The surface this binder covers is a patch of hydrophobic side chains on β-strands, bordered by loops and helices that carry many acidic residues. It belongs to a thiamine phosphate synthase/TenI domain-containing protein from Devosia.

Target sequence, possibly one domain of the protein: MSAEIFLIAPTDTPSDQLVAALTATLERDDVAALLLPRGNLAENAYKDLAKRIVPLAQARGAAVLVEGEPGLVRLLGADGLHVPGGIEAVREAIAALKPKLIVGAGDIHSRDDAMLKGEAGVDYILFGPLSGSISAAEREMAQWWAETMEIPSVLSDPEAGPANYDAGDCEFIGLPLTVSEPAK

The starting minibinder, with 69 residues and three helices: RRREGLSFAERLQERQEEKQSEGGLRRQFPELYKEVLRAASSSDEEERERLRRRLERLEREVIEYVRSQ

Folding the sequences together gives this model.
Amino acid sequence: MSAEIFLIAPTDTPSDQLVAALTATLERDDVAALLLPRGNLAENAYKDLAKRIVPLAQARGAAVLVEGEPGLVRLLGADGLHVPGGIEAVREAIAALKPKLIVGAGDIHSRDDAMLKGEAGVDYILFGPLSGSISAAEREMAQWWAETMEIPSVLSDPEAGPANYDAGDCEFIGLPLTVSEPAK
Amino acid sequence: RRREGLSFAERLQERQEEKQSEGGLRRQFPELYKEVLRAASSSDEEERERLRRRLERLEREVIEYVRSQ
């Protein structure tokens, strides 16, 4: 069974280009979720972008995960929070959002870190980076998790293409949303 | 125009339930399988002996389960 698609948006891209790329991708592919990373955006810029993206993605069947304070999820009408912080941030998100809304953990540095966050009750764990290539160590950790643990995992390889990726045994593959440059 | 398919939340739940229904035996067997592979490629007699004892206990547990049916 091939992995399901977990898209990672390039939030440093102009919003009109991002909207166009997302629309095309969601009409072409069955996308389970879209992560909208905070990146280096100022708070108001991030909120403005998310207000455009959330309803567009949801109308096409993709959940939207945002980053930041748990209250942003409800403010933006998103489906959940992606938490790259430590265990205290994960626990705060779970207390604020579950079971109604999704909490996922990212920025996993060790098997112990993954186990701690899984025991806290996250809905998914994402291994690998939101930009750049997944490392061999991160792939090994993701494979171990997929083989031994019940909580679903995302293998994130933002340098992979949609036709050329390796999710190992992870249920989801983290892929970049590709934004096309205008032709000539 | 009708979107047929599970929401992300439903997909997450379904995948977790699939792994749970495959049971602890499957999780235990992957760990044992890795130990068997490691022992098969090792000259460490203690490692092989530890594996033998675990396999014998598993065999007894299976036999006892079958007889209790």
């Amino acid at each position: 069974m091939s992995a399901e698609i977990f898209l990672i948006a390039p939030t440093d891209t102009p919003s009109d280009q991002l909207v166009a790329a997302l629309t095309a991708t969601l009409e072409r592919d069955d996308v389970a979720a879209l992560l909208l990373p905070r990146g280096n955006l100022a708070e108001n810029a991030y909120k403005d972008l998310a207000k455009r993206i959330v309803p567009l993605a949801q109308a096409r069947g993709a959940a939207v995960l945002v980053e930041g304070e748990p209250g942003l999820v409800r403010l933006l009408g998103a489906d959940g929070l992606h938490v790259p912080g430590g265990i205290e941030a994960v626990r705060e998100a779970i207390a604020a959002l579950k079971p109604k809304l999704i909490v996922g953990a990212g920025d996993i540095h060790s098997r112990d870190d993954a186990m701690l966050k899984g025991e806290a009750g996250v809905d998914y764990i994402l291994f690998g980076p939101l930009s750049g290539s997944i490392s061999a160590a991160e792939r090994e950790m993701a494979q171990w998790w997929a083989e031994t643990m019940e909580i679903p995992s995302v293998l994130s390889d933002p340098e992979a293409g949609p036709a050329n990726y390796d999710a190992g045994d992870c249920e989801f593959i983290g892929l970049p949303l590709t934004v096309s440059e205008p032709a000539k | 125009r009708r979107r047929e398919g599970l929401s992300f939340a439903e997909r997450l739940q379904e995948r977790q339930e699939e792994k749970q229904s495959e049971g602890g035996l499957r999780r235990q067997f992957p760990e044992l399988y890795k130990e068997v592979l490691r022992a098969a490629s090792s000259s460490d007699e203690e490692e092989r002996e530890r594996l033998r004892r675990r396999l014998e206990r598993l065999e007894r547990e299976v036999i006892e389960y079958v007889r209790s049916q």

All structures and outcomes here are computed predictions, not measurements, and real binding may differ. Each variant makes one change to the reference, the best design so far, which at first is the starting design. Changes are always in the binder.

Problem: Lys19, in binder helix 1, hydrogen-bonds to the backbone of target Ala146 and Met149, rests against Glu150 and forms a salt bridge with Glu171. What does p.Lys19His do?

Solution: The change is computed to be unfavorable, and Lys19 stays. The variant cannot be placed reliably on the target. Histidine is shorter and mostly uncharged, so it probably cannot replace an amino group that reaches both backbone carbonyls and a carboxylate.

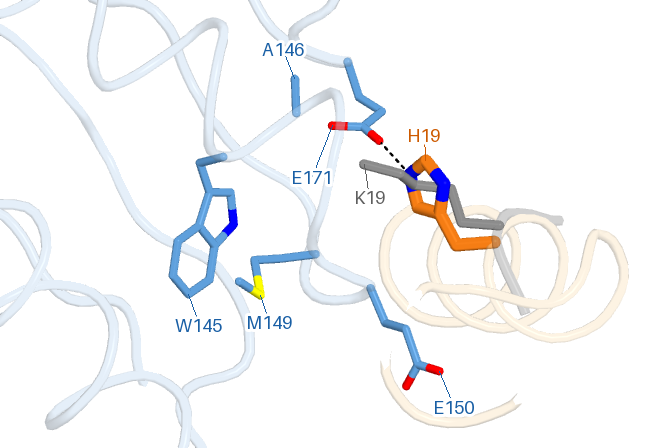
The p.Lys19His change, with the old side chain in gray, the new one in orange, and target Trp145, Ala146, Met149, Glu150 and Glu171 in blue. Dashes in these pictures mark polar contacts in a single prediction; the text follows the consensus of the predictions, so the two can differ.

Problem: Glu31, in binder helix 2, has no lasting contact with the target. How does the shorter acid of p.Glu31Asp fare?

Solution: It is computed to be neutral and is not kept. Aspartate finds no partner either, and preserving the charge probably leaves little altered.

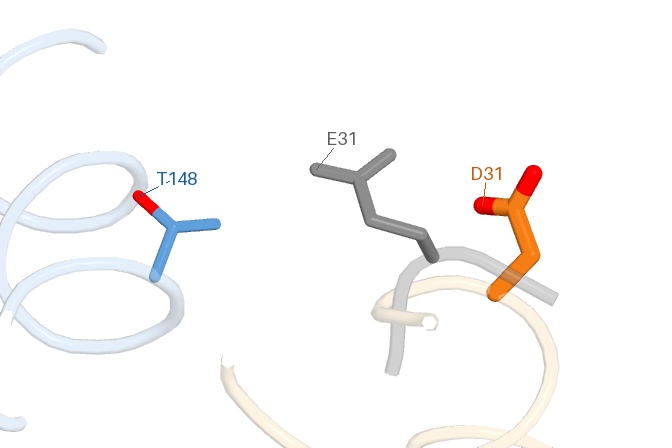
The p.Glu31Asp change with target Thr148.

Problem: Arg3, in the binder's N-terminal loop, lies against target Arg60. What follows from p.Arg3Ala?

Solution: The computed effect is neutral, so the reference stands. Ala3 makes no persistent contact and the binder shifts position, which suggests that the meeting of the two arginines contributes little.

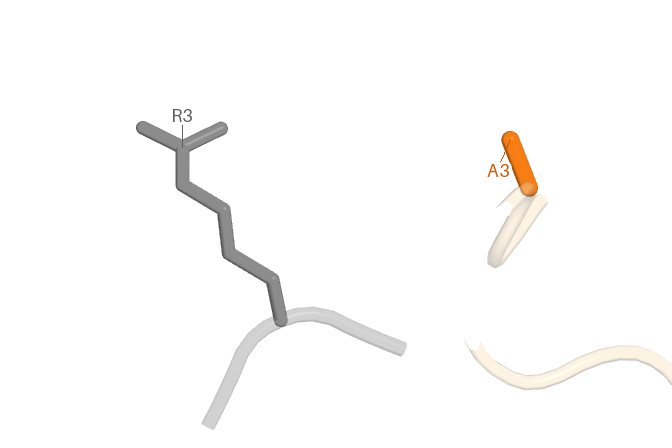
The p.Arg3Ala change, with the old binder overlaid on the new pose.

Problem: Arg27, in binder helix 2, forms a salt bridge with target Glu150. What happens when p.Arg27Glu reverses its charge?

Solution: The reversal is computed to be favorable, and this variant becomes the reference. Glu27 has no stable partner, and binder Gln20 loses its hydrogen bond to target Glu150. Elsewhere, binder Arg52 gains a salt bridge with target Asp112, and binder Glu59 settles against target Trp144. The benefit seems indirect, with these distant contacts outweighing the local losses.

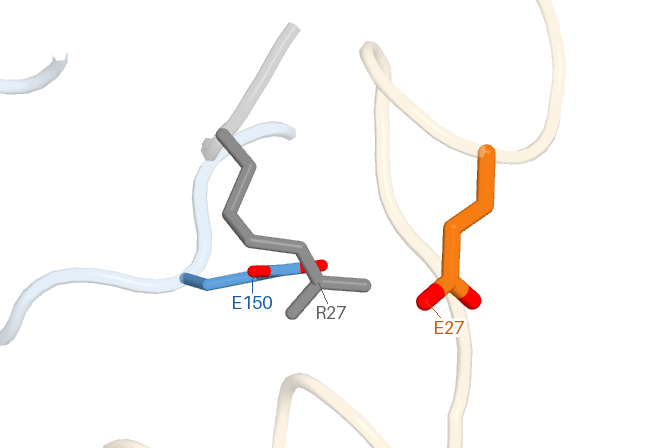
The p.Arg27Glu change with target Glu150, the old binder overlaid on the new pose.

Problem: Lys34, in binder helix 2, does not consistently touch the target. What is the effect of p.Lys34Met?

Solution: This change is computed to be unfavorable and is dropped. No dependable bound arrangement emerges. The contacts do not explain why, though the lost charge might matter near target Glu119.

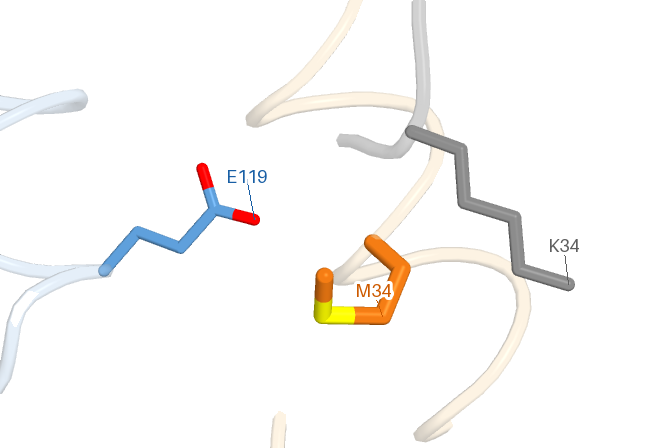
The p.Lys34Met change with target Glu119.

Problem: Phe29, also in binder helix 2, has no regular target partner in the reference. Does the hydroxyl added by p.Phe29Tyr matter?

Solution: The addition is computed to be neutral, and Phe29 remains. Tyrosine likewise makes no stable contact, so its hydroxyl apparently has nothing to offer in this pose.

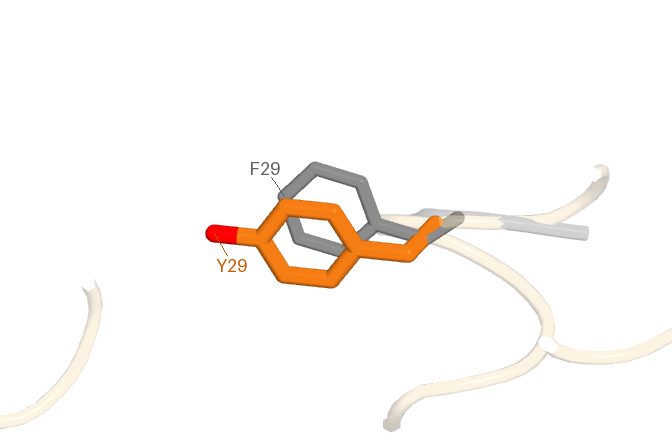
A close view of p.Phe29Tyr.

Problem: Gln20, in the loop after binder helix 1, leans on target Glu150. How does p.Gln20Arg compare?

Solution: It comes out as neutral in the computation and is not adopted. Arg20 keeps the contact and adds a salt bridge with target Glu150, while binder Leu55 meets target Asp112. An ion pair here may only just repay the cost of shedding water and ordering a long side chain.

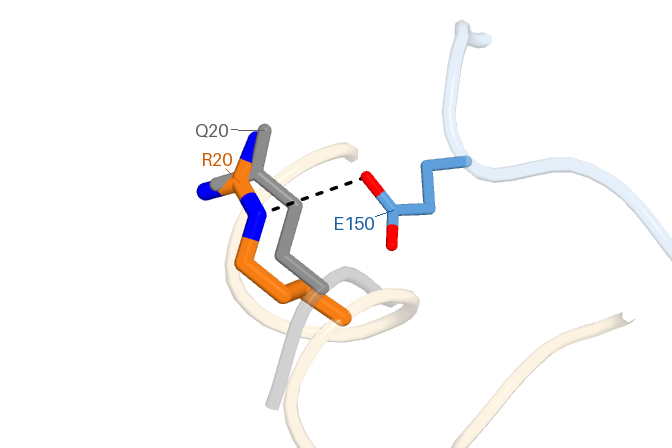
The p.Gln20Arg change with target Glu150.

Problem: In the reference, Tyr33 of binder helix 2 sits against target Met115 and Met149 and hydrogen-bonds to Glu119. What does p.Tyr33Phe do?

Solution: Removing the hydroxyl is computed to be unfavorable, so Tyr33 stays. The binder's placement becomes uncertain. Since the ring survives, the likely cause is the loss of a hydrogen-bond donor beside the target's acidic helix surface.

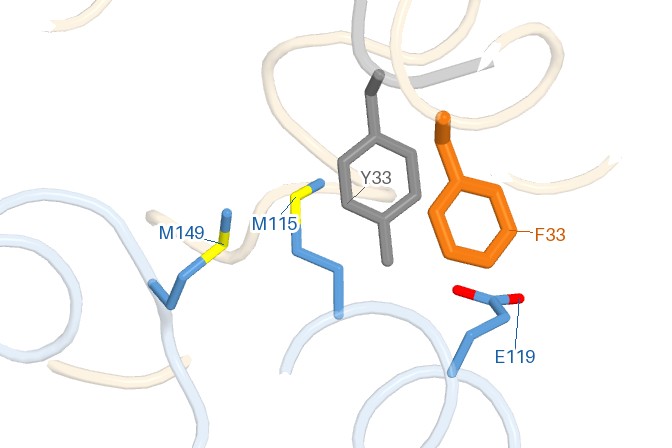
The p.Tyr33Phe change with target Met115, Glu119 and Met149, the variant overlaid on the earlier pose.

Problem: Val66, near the end of binder helix 3, makes no sustained target contact. What comes of p.Val66Thr?

Solution: The result is computed to be neutral, leaving the reference as it is. Threonine is similar in size and also stays free of the target, which probably explains the tolerance.

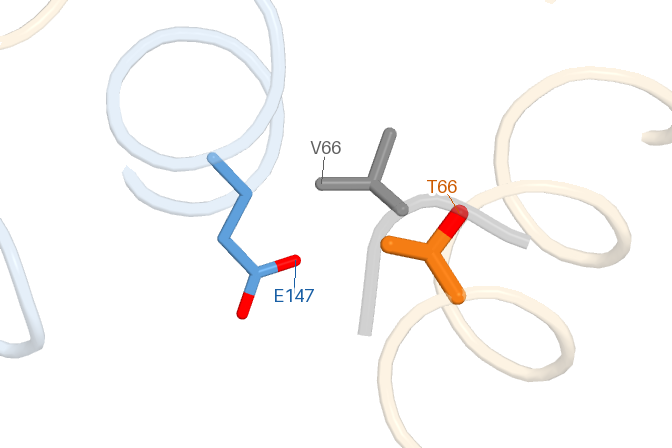
The p.Val66Thr change with target Glu147.

Problem: Arg26, in binder helix 2, forms a salt bridge with target Glu119. How does p.Arg26Ala fare?

Solution: The truncation is computed to be unfavorable and is discarded. The prediction no longer settles on a bound position. Alanine has neither the reach nor the charge of arginine, which may help moor helix 2 to the target.

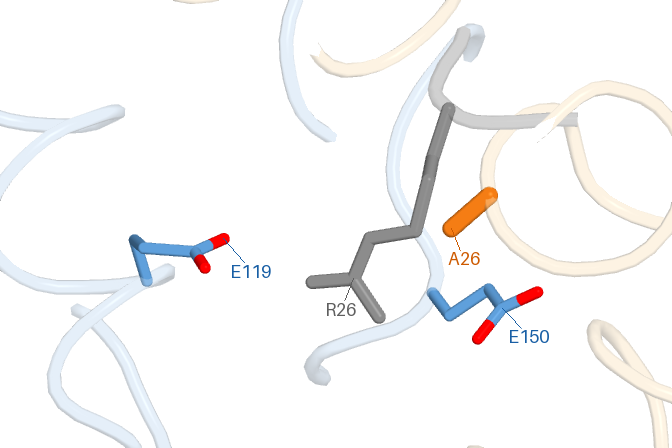
The p.Arg26Ala change with target Glu119 and Glu150.

Problem: Ala9, in binder helix 1, touches target Ile102. What happens with the larger hydrophobic side chain of p.Ala9Ile?

Solution: It is computed to be unfavorable, and Ala9 is retained. The variant has no trustworthy fit to the target. Plausibly the helix lies so close to the strands here that a β-branched side chain cannot fit where a methyl group does.

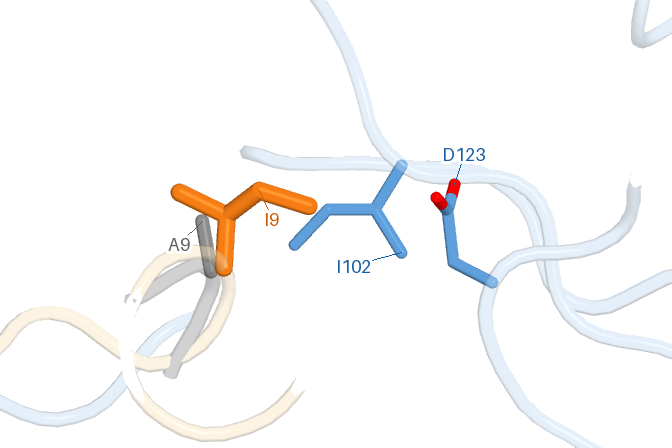
The p.Ala9Ile change with target Ile102 and Asp123.

Problem: Pro30 lies within binder helix 2 and has no lasting target contact. What does p.Pro30Ser bring?

Solution: The change is computed to be strongly favorable, making this variant, which also carries Glu27, the reference. The binder shifts, and Ser30 rests on target Met149. Binder Arg26 now hydrogen-bonds to the backbone of target Glu147 and lies along Thr148 and Met149. In exchange, binder Leu25 gives up its backbone hydrogen bond with target Thr148 and its contact with Met149, and binder Tyr33 loses its hydrogen bond to target Glu119. Proline restricts the backbone and lacks an amide hydrogen, so replacing it may let helix 2 seat itself better.

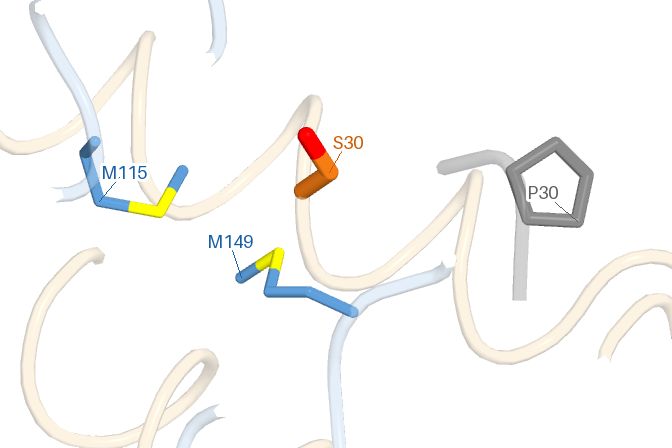
The p.Pro30Ser change with target Met115 and Met149, the old binder overlaid on the new pose.

Problem: Phe8, in binder helix 1, nestles among target Phe6, Ala32, Ala33, Ala63, Ile102, Tyr124 and Phe172. What is the effect of p.Phe8Val?

Solution: Valine is computed to be unfavorable, so Phe8 stays. Val8 reaches only target Ala63 and Ile102. Binder Ala9 also loses target Ile102, and binder Arg11 loses its salt bridge with target Asp30 and its contact with Ala32. The ring probably both fills the hydrophobic hollow and holds its neighbors in position.

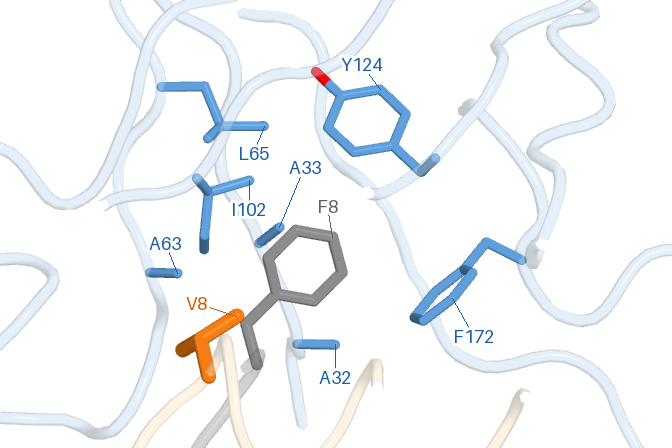
The p.Phe8Val change with target Ala32, Ala33, Ala63, Leu65, Ile102, Tyr124 and Phe172.

Problem: Arg1, at the binder's N-terminus, has no fixed target partner. Does p.Arg1Ser make a difference?

Solution: This variant is computed to be neutral and is not carried forward. Ser1 is equally unengaged, as one might expect of a mobile chain end.

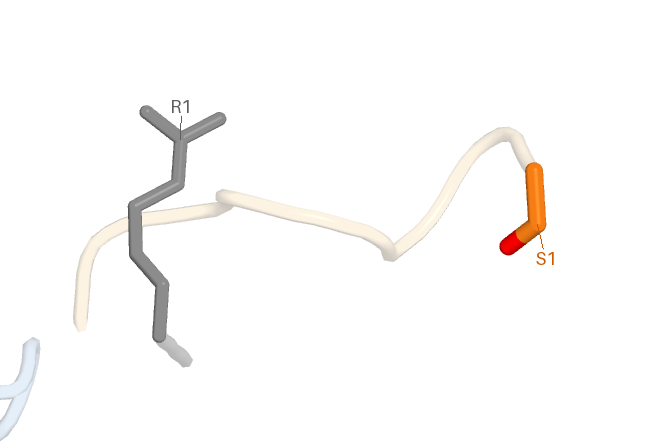
The p.Arg1Ser change, with the old binder overlaid on the new pose.

Problem: Gln16, in binder helix 1, lies across target Glu150, Ile151 and Pro152. What follows from p.Gln16Ala?

Solution: The computed outcome is neutral, and the reference keeps Gln16. Ala16 touches only target Pro152. The lost contacts may be worth little, or alanine's preference for helices may offset them.

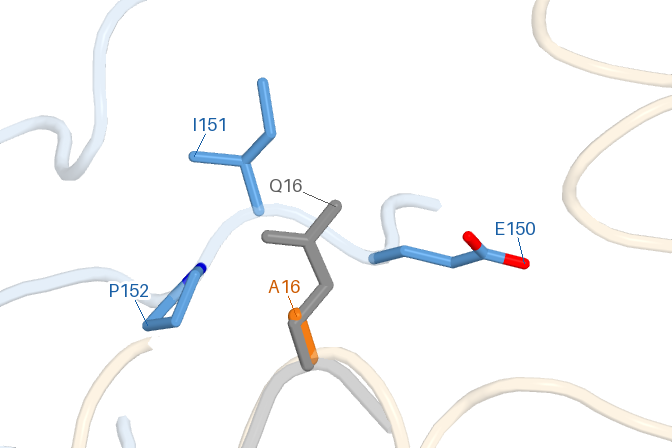
The p.Gln16Ala change with target Glu150, Ile151 and Pro152.

Problem: Arg2, in the binder's N-terminal loop, rests on target Arg60 and hydrogen-bonds to its backbone. How does p.Arg2Lys compare?

Solution: Lysine is computed to be neutral and is not adopted. It merely grazes target Leu26, which suggests that the contacts with target Arg60 are dispensable.

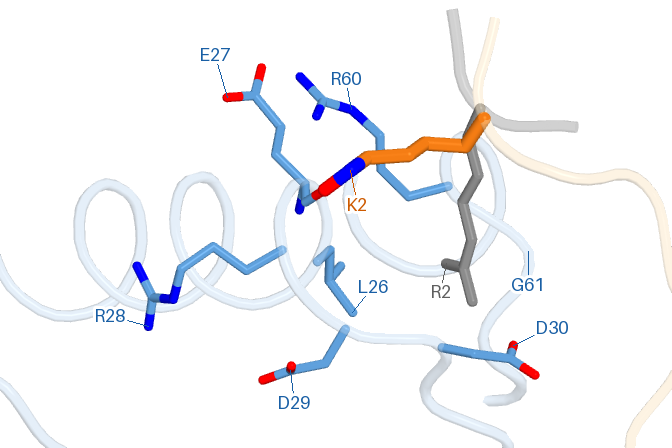
The p.Arg2Lys change with target residues including Leu26, Asp29, Asp30 and Arg60.

Problem: Binder Arg2 therefore still holds target Arg60 through packing and a backbone hydrogen bond. What if p.Arg2Val removes the charge?

Solution: This too is computed to be neutral, and Arg2 remains. Val2 makes no persistent contact, and binder Glu27 comes near the like-charged target Glu150. With both lysine and valine tolerated, position 2 probably contributes little.

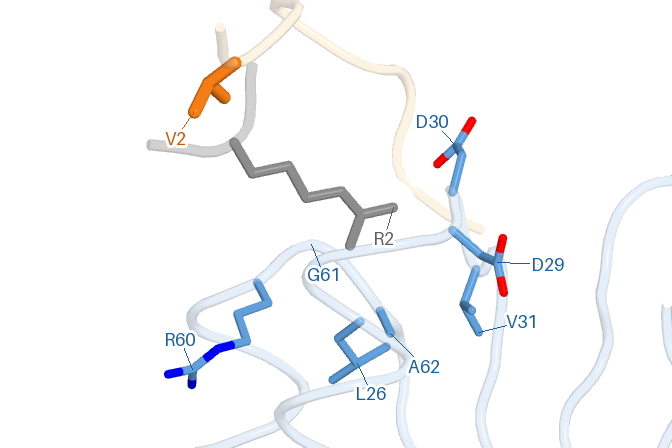
The p.Arg2Val change with target residues including Leu26, Asp30, Val31 and Arg60.

The best design overall carries p.Arg27Glu and p.Pro30Ser. It is computed to be far more favorable than the start, and its interface is predicted with confidence.

Its sequence: RRREGLSFAERLQERQEEKQSEGGLREQFSELYKEVLRAASSSDEEERERLRRRLERLEREVIEYVRSQ

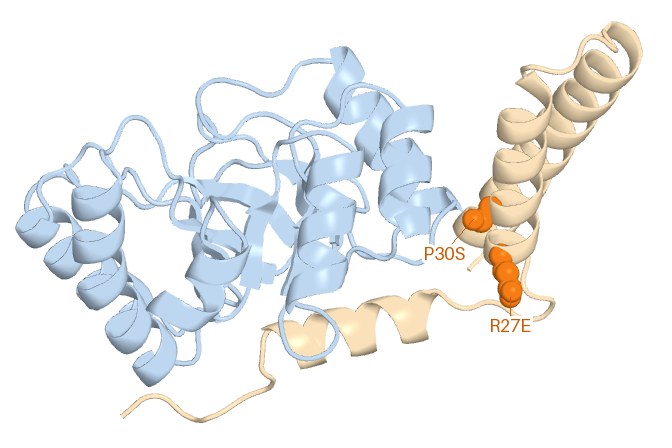
The whole final complex, with the target in pale blue, the binder in pale orange and the side chains from p.Arg27Glu and p.Pro30Ser as orange spheres.

Against this target, the predictions favor a helix anchored on the hydrophobic strands, with a large aromatic ring at binder position 8 and a small side chain at position 9. Binder Leu12 shares that patch, while binder Arg11 and Arg15 pair with target Glu4, although no variant tests these three. Position 19 favors a long, positive side chain that reaches target Glu171 and the backbone of Ala146 and Met149.

In binder helix 2, the predictions favor arginine at 26, glutamate over arginine at 27, and serine over proline at 30, next to target Met149. They also favor tyrosine at 33, which in the final pose hydrogen-bonds to target Asp112, and lysine at 34, which ends up against target Glu119. Binder Phe29 and helix 3 residues Glu59, Val62, Ile63 and Arg67 complete the interface around target Trp144, Glu147 and Thr148, but their preferences in this pose are untested.

The changes to avoid, as predicted, are shrinking binder Phe8, enlarging Ala9, removing the hydroxyl of Tyr33, and taking the charge from Lys19, Arg26 or Lys34. The binder's first three residues tolerate the changes tried, and a salt bridge to target Glu150 brings no computed advantage from either position 20 or position 27.